The target is the tRNA threonylcarbamoyladenosine biosynthesis protein TsaE from the PVC group.

Target sequence: MEQFVTHSAAETMEWGRQLGLKLPLHSIVCLFGDLAAGKTTLIKGLVAGAANIDPSEVQSPTFTYLHIYNGDKKVFHFDLYRLRDVDEFLGMGFDEYFESGGICCIEWSERIASHLPANSIHITLSHEGLDKRKITVRDSNETIF

Starting minibinder: GEEEEREELYDMMYDHFGDDAYFESLEEAERAKNRFLEILRAKGKSERFIRLFEKEFAKILGQ

A model of the two together, with the target as the first chain:
Amino acid sequence: MEQFVTHSAAETMEWGRQLGLKLPLHSIVCLFGDLAAGKTTLIKGLVAGAANIDPSEVQSPTFTYLHIYNGDKKVFHFDLYRLRDVDEFLGMGFDEYFESGGICCIEWSERIASHLPANSIHITLSHEGLDKRKITVRDSNETIF
Amino acid sequence: GEEEEREELYDMMYDHFGDDAYFESLEEAERAKNRFLEILRAKGKSERFIRLFEKEFAKILGQ
Repeated sequence: MEQFVTHSAAETMEWGRQLGLKLPLHSIVCLFGDLAAGKTTLIKGLVAGAANIDPSEVQSPTFTYLHIYNGDKKVFHFDLYRLRDVDEFLGMGFDEYFESGGICCIEWSERIASHLPANSIHITLSHEGLDKRKITVRDSNETIF
Repeated sequence: GEEEEREELYDMMYDHFGDDAYFESLEEAERAKNRFLEILRAKGKSERFIRLFEKEFAKILGQ
């Protein structure tokens, strides 16, 4: 388990970009953290790094649950904030994206905690005051960290 | 109950502050807090609801 501190939205986005550059296909990145903690800012960077897409084009799909970015690598961006329960996730077939050969990044992953793949990378963002964030990473398979 | 109030508060905060909240200074954060308090009061939210917001906003500031 590793911890990082970022001091601005730009630093959090750049941290995400560096992660996106390193992620192999089939990676599953599960994001945790309270409201406004920086999950979307990190994912903007991640999509930019993995898919080579302008981060300004990345928005959380809060009402649609999923947005797919087709770039250098395909990125499946989930936002589960409004998900009712795990049965809704499964009923929509969303777990099939875990095997589809792209990169999954999942905001509000705690909403499906019982069904997160064992090989996923868990990232928790915490507020550290103003624009400062703490990024805590658990990478059980040590794929990246 | 309290859980329903927290859920309502989170929805309102999400709509107002968006996905992520970054402040360059404590003064900017305080102004943002006060603008949202005005909204809550204008909507007739109870003092208990306002205290819940202040508690959640303190988390955003890392307090």

All structures and binding effects here are computational predictions, with no experimental measurements behind them.

## Trial 1

Q: Binder Y10, in helix 1, grazes target L35 and Y81, while L61, in helix 3, grazes target G129 and L130. What does Y10→W + L61→S do?

A: Predicted binding is about the same, so the starting design remains the parent sequence, the best so far. W10 packs on target W108, and the backbones at 10 and 61 hydrogen-bond to target Y81 and L130. These additions bring no evident net benefit.

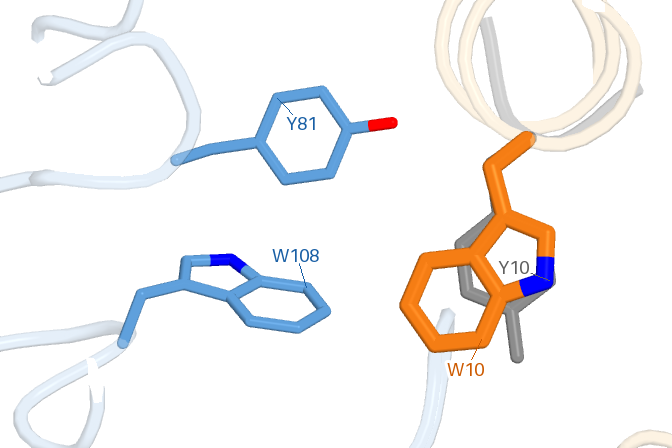
Y10→W beside target Y81 and W108, with the old side chain gray, the new one orange and target residues blue. Dashes in these pictures mark polar contacts in a single prediction; some don't hold up in repeat predictions, and the text doesn't count them.

## Trial 2

Q: Binder F23, in the loop after helix 1, hydrogen-bonds through its backbone to target D131, and L61 lies at the fringe. How does F23→Q + L61→N fare?

A: The variant is less likely to bind, by the model, and has no reliable placement. Both mutations make a hydrophobic residue polar, and either could be responsible.

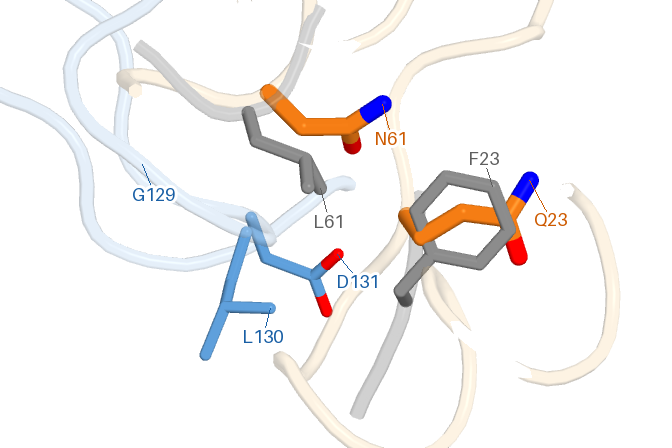
F23→Q + L61→N overlaid on the earlier pose, near target G129, L130 and D131.

## Trial 3

Q: What happens with F23→Y alone, at that same backbone contact with target D131?

A: Predicted binding hardly changes, and the parent sequence stays. Y23 only brushes target L130 and D131. Keeping the aromatic ring may be enough here.

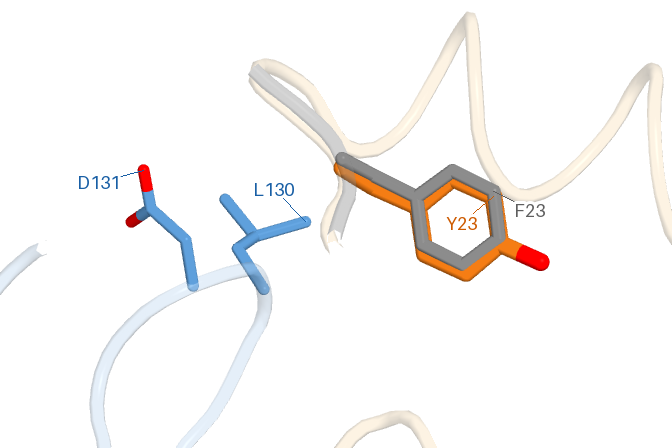
F23→Y beside target L130 and D131.

## Trial 4

Q: And if that residue beside target D131 becomes small and branched, with F23→V?

A: This is predicted to impair binding, and the model finds no dependable pose. Since tyrosine is tolerated, a ring may help shape the loop in a way valine cannot.

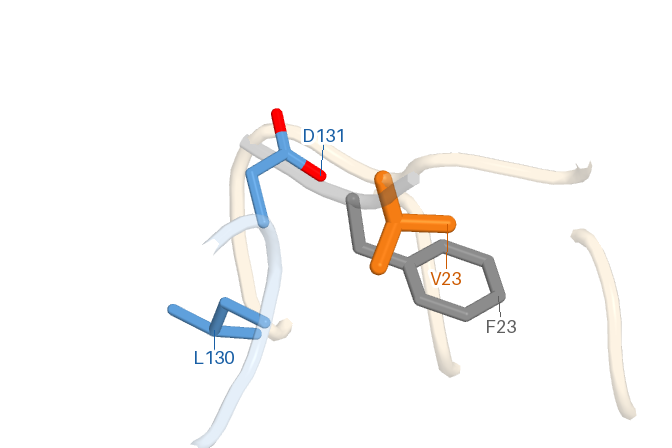
F23→V beside target L130 and D131.

## Trial 5

Q: Binder Y14, in helix 1, packs on target L35, T62 and Y81 and hydrogen-bonds to T62 and D79. Loop residue S25 skims target L130. What follows from Y14→A + S25→A?

A: The variant is predicted to bind more weakly, with its position uncertain. Losing tyrosine's ring and hydroxyl is the likelier cause, though the mutations are not separated.

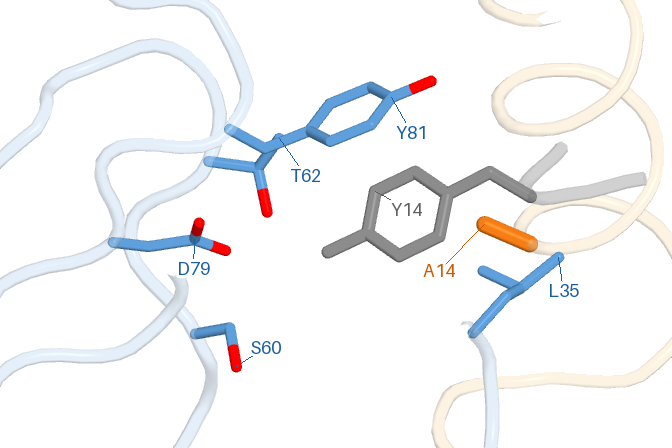
Y14→A among target L35, S60, T62, D79 and Y81.

## Trial 6

Q: Binder Y10 lightly touches target L35 and Y81, and loop residue Y22 packs on target S8, A9, T41, D131 and R133. What about Y10→H + Y22→A?

A: The pair is predicted to improve binding and becomes the parent sequence. H10 hydrogen-bonds to target Y81 and packs on Y81 and W108, while A22 keeps only D131. Binder D20 gains a salt bridge to target K44 but loses its hold on G38 and K39. Histidine's polar ring may suit the aromatic patch, or the smaller residue 22 may let the loop resettle.

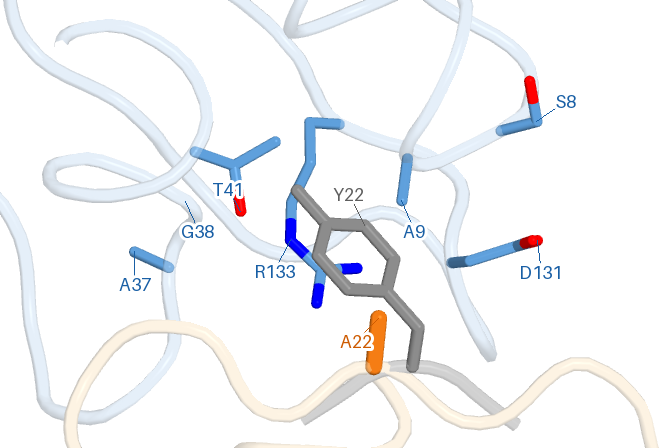
Y22→A among target S8, A9, A37, G38, T41, D131 and R133.

## Trial 7

Q: Binder D15, in helix 1, forms a salt bridge with target R82, and loop residue G18 grazes target L35 and A36. How does D15→K + G18→K turn out?

A: It is predicted to destabilize the complex severely, leaving no trustworthy pose. K15 may repel target R82, and K18 may crowd a turn that needs glycine's flexibility.

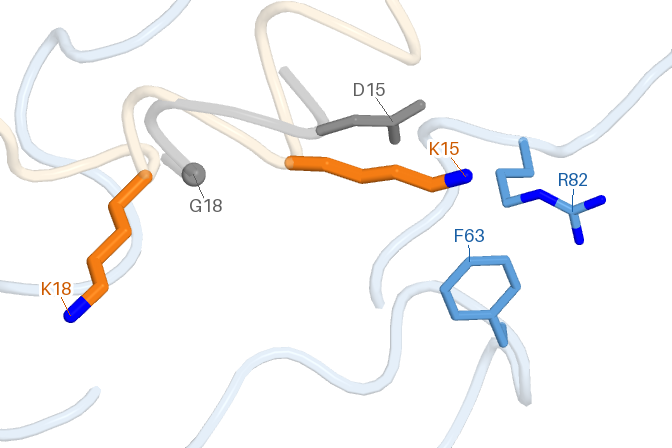
D15→K + G18→K, with target F63 and R82.

## Trial 8

Q: Binder A22 rests on target D131, and L26, in helix 2, on target L130. What does A22→G + L26→D bring?

A: By the model, binding is far less likely, and no clear pose emerges. Glycine could loosen the loop, while aspartate puts a charge against a hydrophobic partner.

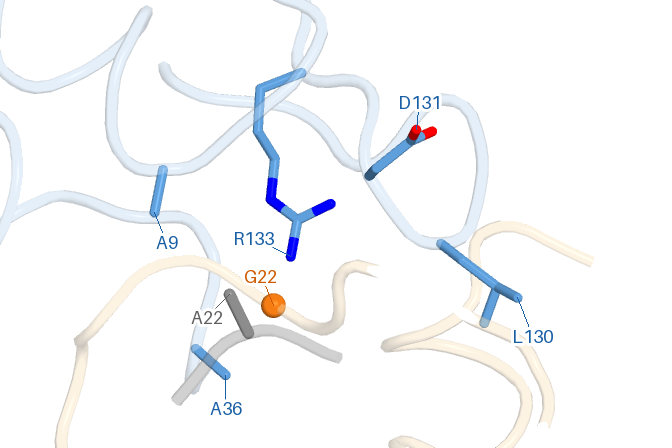
A22→G near target A9, A36, L130, D131 and R133.

## Trial 9

Q: In the binder's loop, D19 hydrogen-bonds to the backbone of target A36 and pairs with K39, though close to acidic E107. D20 packs on target T40 and pairs with K44. What is the effect of D19→G + D20→E?

A: Much weaker binding is predicted, without a settled pose. Removing the carboxylate at 19 is a plausible cause, but the longer acid at 20 is not tested separately.

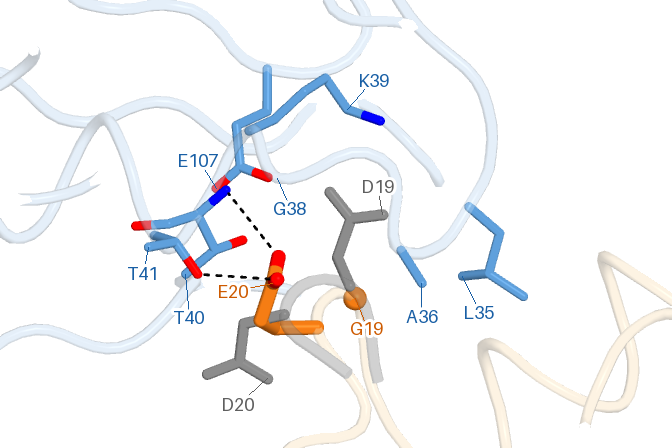
D19→G + D20→E beside target L35, A36, G38, K39, T40, T41 and E107.

## Trial 10

Q: Binder D15 pairs with target R82, while E56, in helix 3, has no lasting target contact. Where does D15→L + E56→Y lead?

A: The variant is predicted to bind more tightly and is carried forward. L15 packs on target F63, and Y56 packs on target D34 and L35 and hydrogen-bonds to D34. Binder Y14 trades its hydrogen bond with target T62 for one with W108. The new packing at either site may outweigh the lost salt bridge.

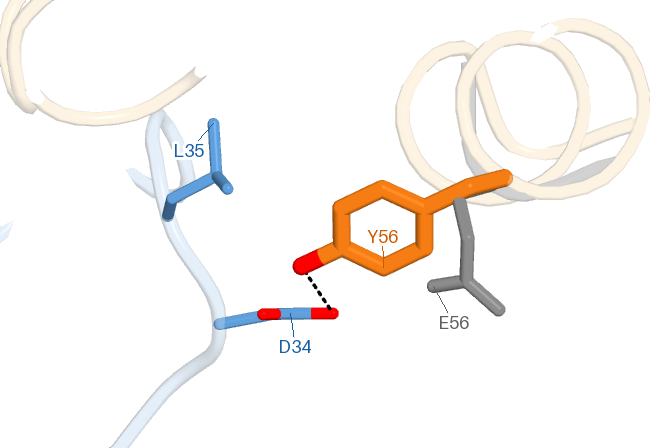
E56→Y beside target D34 and L35.

## Trial 11

Q: Binder L61 still only skims target G129 and L130. What does L61→F change?

A: It is predicted to stabilize the complex, giving a new parent sequence. F61 packs on target A36 and makes a backbone hydrogen bond with L130, and binder I60 now packs on target L35. Serine made that backbone bond in trial 1 without net gain, so the ring's packing probably matters more.

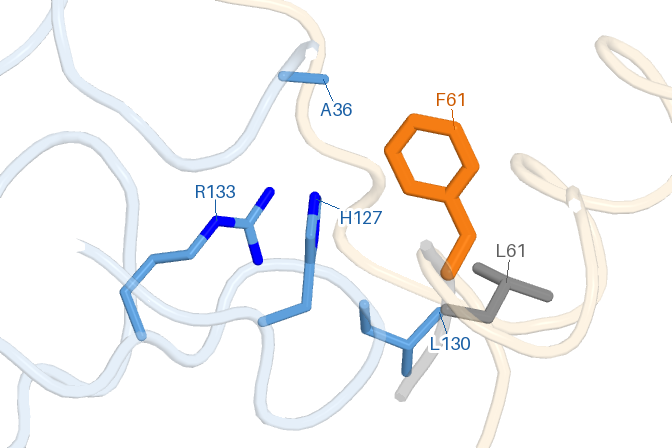
L61→F among target A36, H127, L130 and R133.

## Trial 12

Q: Binder H10 hydrogen-bonds to target D34 and Y81 and packs on L35, Y81 and W108. L15 lies against target F63. How does H10→V + L15→K compare?

A: The mutations are predicted to impair binding greatly. V10 only grazes target L35 and Y81, and K15 grazes R82. Valine lacks histidine's polar ring, and lysine trades hydrophobic packing for a positive neighbor, so both may contribute.

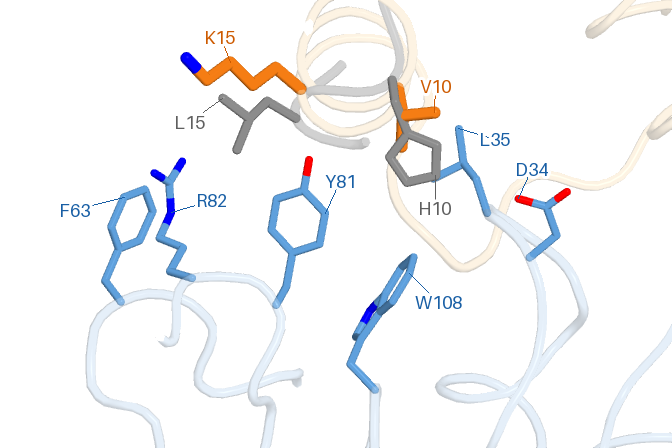
H10→V + L15→K among target D34, L35, F63, Y81, R82 and W108.

## Trial 13

Q: Binder D19 hydrogen-bonds to the backbone of target A36, K39 and T40 and forms a salt bridge with K39. Y56 bonds to target D34 and packs on D34 and L35. What comes of D19→G + Y56→Q?

A: The model makes this variant much less likely to bind. G19 merely brushes target A36, G38 and T40, and Q56 brushes D34. The target's backbone NH groups and lysine form a natural pocket for an anion, which glycine cannot fill, although losing tyrosine may matter too.

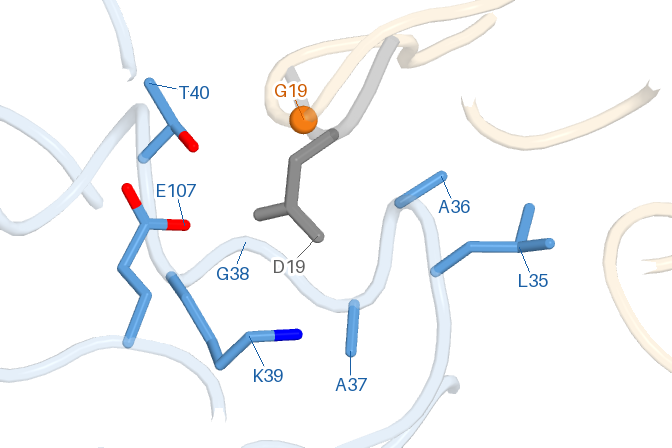
D19→G beside target L35, A36, A37, G38, K39, T40 and E107.

## Trial 14

Q: In the binder's loop, the backbone of A21 hydrogen-bonds to target R133, and E24 sits near the like charge of target D131. What does A21→N + E24→Q do?

A: Predicted binding is far weaker. N21 only skims target A36 and R133, Q24 skims L130 and D131, and binder F61 loses its backbone bond to target L130. Asparagine may be too large here, outweighing any relief from charge repulsion.

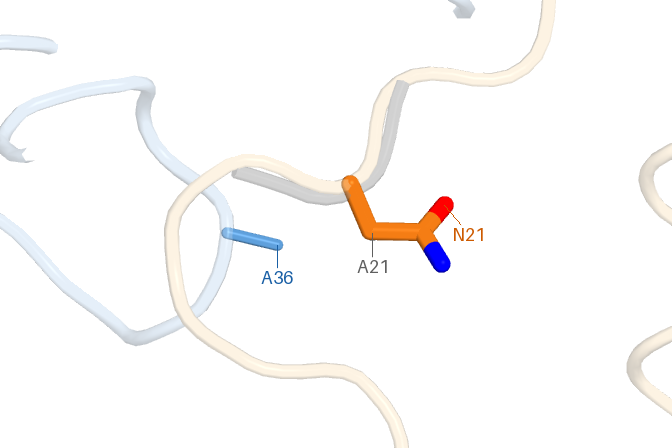
A21→N beside target A36.

## Trial 15

Q: Binder D20 forms a salt bridge with target K44, and F23 shares a backbone hydrogen bond with target D131. What about D20→E + F23→Y?

A: This variant is more likely to bind, by the model, and becomes the parent sequence. E20 keeps the salt bridge and packs on target T40 and K44, while Y23 keeps the backbone bond. Binder G18 and D19 gain backbone bonds to target A36 and G38. F23→Y was neutral in an earlier background, which hints at glutamate's longer reach without isolating it.

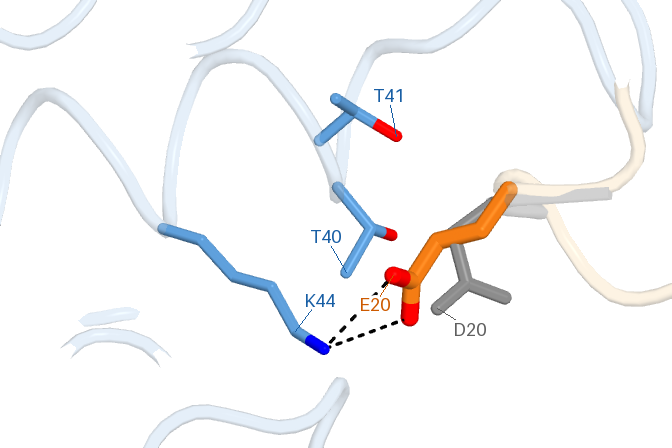
D20→E beside target T40, T41 and K44.

## Trial 16

Q: Binder Y56 hydrogen-bonds to target D34 and packs on L35. What happens with Y56→F?

A: The mutation is predicted to destabilize the complex sharply. F56 still packs on target L35, but the bond to D34 is gone. Only a hydroxyl has been removed, so that bond appears to be important.

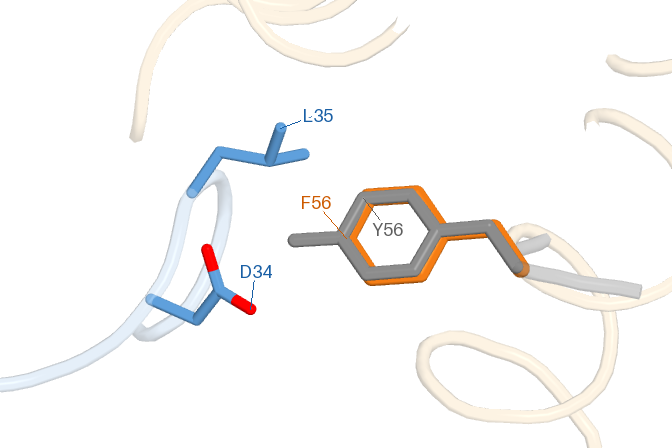
Y56→F beside target D34 and L35.

## Trial 17

Q: Binder E20 pairs with target K44 and packs on T40 and K44. I60, in helix 3, packs on target L35 and H127, with a backbone bond to H127. How does E20→Q + I60→V fare?

A: It is predicted to bind much more weakly. Q20 only grazes target A36, V60 keeps just L35, and binder G18 and D19 lose their backbone-to-backbone bonds. The missing charge, the shorter side chain or both could explain this.

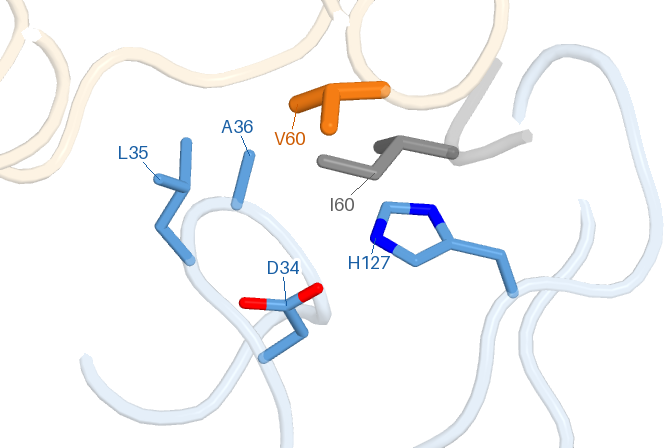
I60→V near target D34, L35, A36 and H127.

## Trial 18

Q: With binder E20 paired to target K44 and E24 near target D131, what does E20→Q + E24→R do?

A: A large impairment of binding is predicted, and the pose is uncertain. Arginine could in principle pair with target D131, but both variants containing Q20 fare poorly, suggesting that the charge at 20 matters.

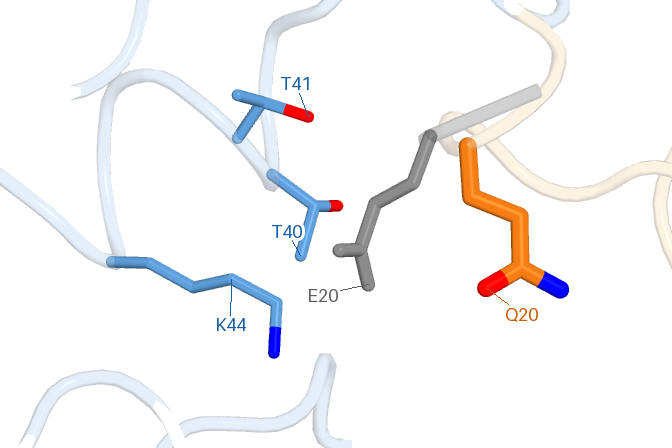
E20→Q beside target T40, T41 and K44.

## What the predictions favor

The best design comes from trial 15 and carries Y10→H + D15→L + D20→E + Y22→A + F23→Y + E56→Y + L61→F. It is predicted to bind far more tightly than the start, with a confidently modelled interface.

Final minibinder: GEEEEREELHDMMYLHFGDEAAYESLEEAERAKNRFLEILRAKGKSERFIRLFEKYFAKIFGQ

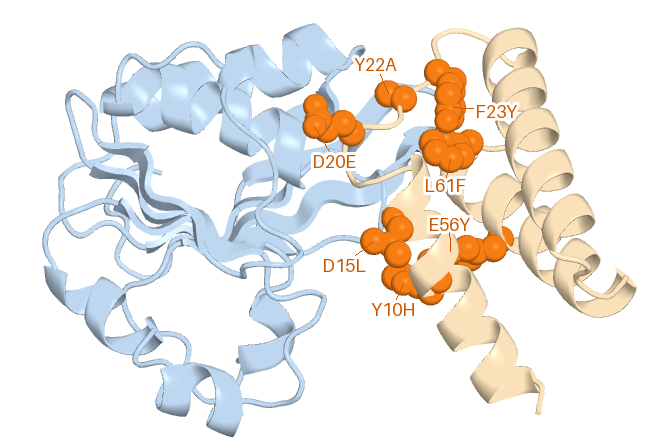
The final complex, with the target pale blue, the binder pale orange and side chains that differ from the start as orange spheres.

The predictions favor an acidic binder loop, with D19 against the backbone of target G38, K39 and T40, and E20 reaching K44. Around these acids, they favor small residues at binder 18, 21 and 22 and an aromatic ring at 23.

On helix 1, the model prefers the polar rings of H10 and Y14 against target L35, Y81 and W108, with hydrophobic L15 on target F63. On helix 3, it favors Y56 bonding to target D34, I60 against target L35 and H127, and F61 on target A36.

The clearest changes to avoid are removing the hydroxyl at binder 56 and putting valine at 23. Paired mutations also caution against neutralizing 19 or 20, placing lysine at 15 or 18, stripping the rings from 10 or 14, enlarging 21, and putting an acid at 26, which faces target L130.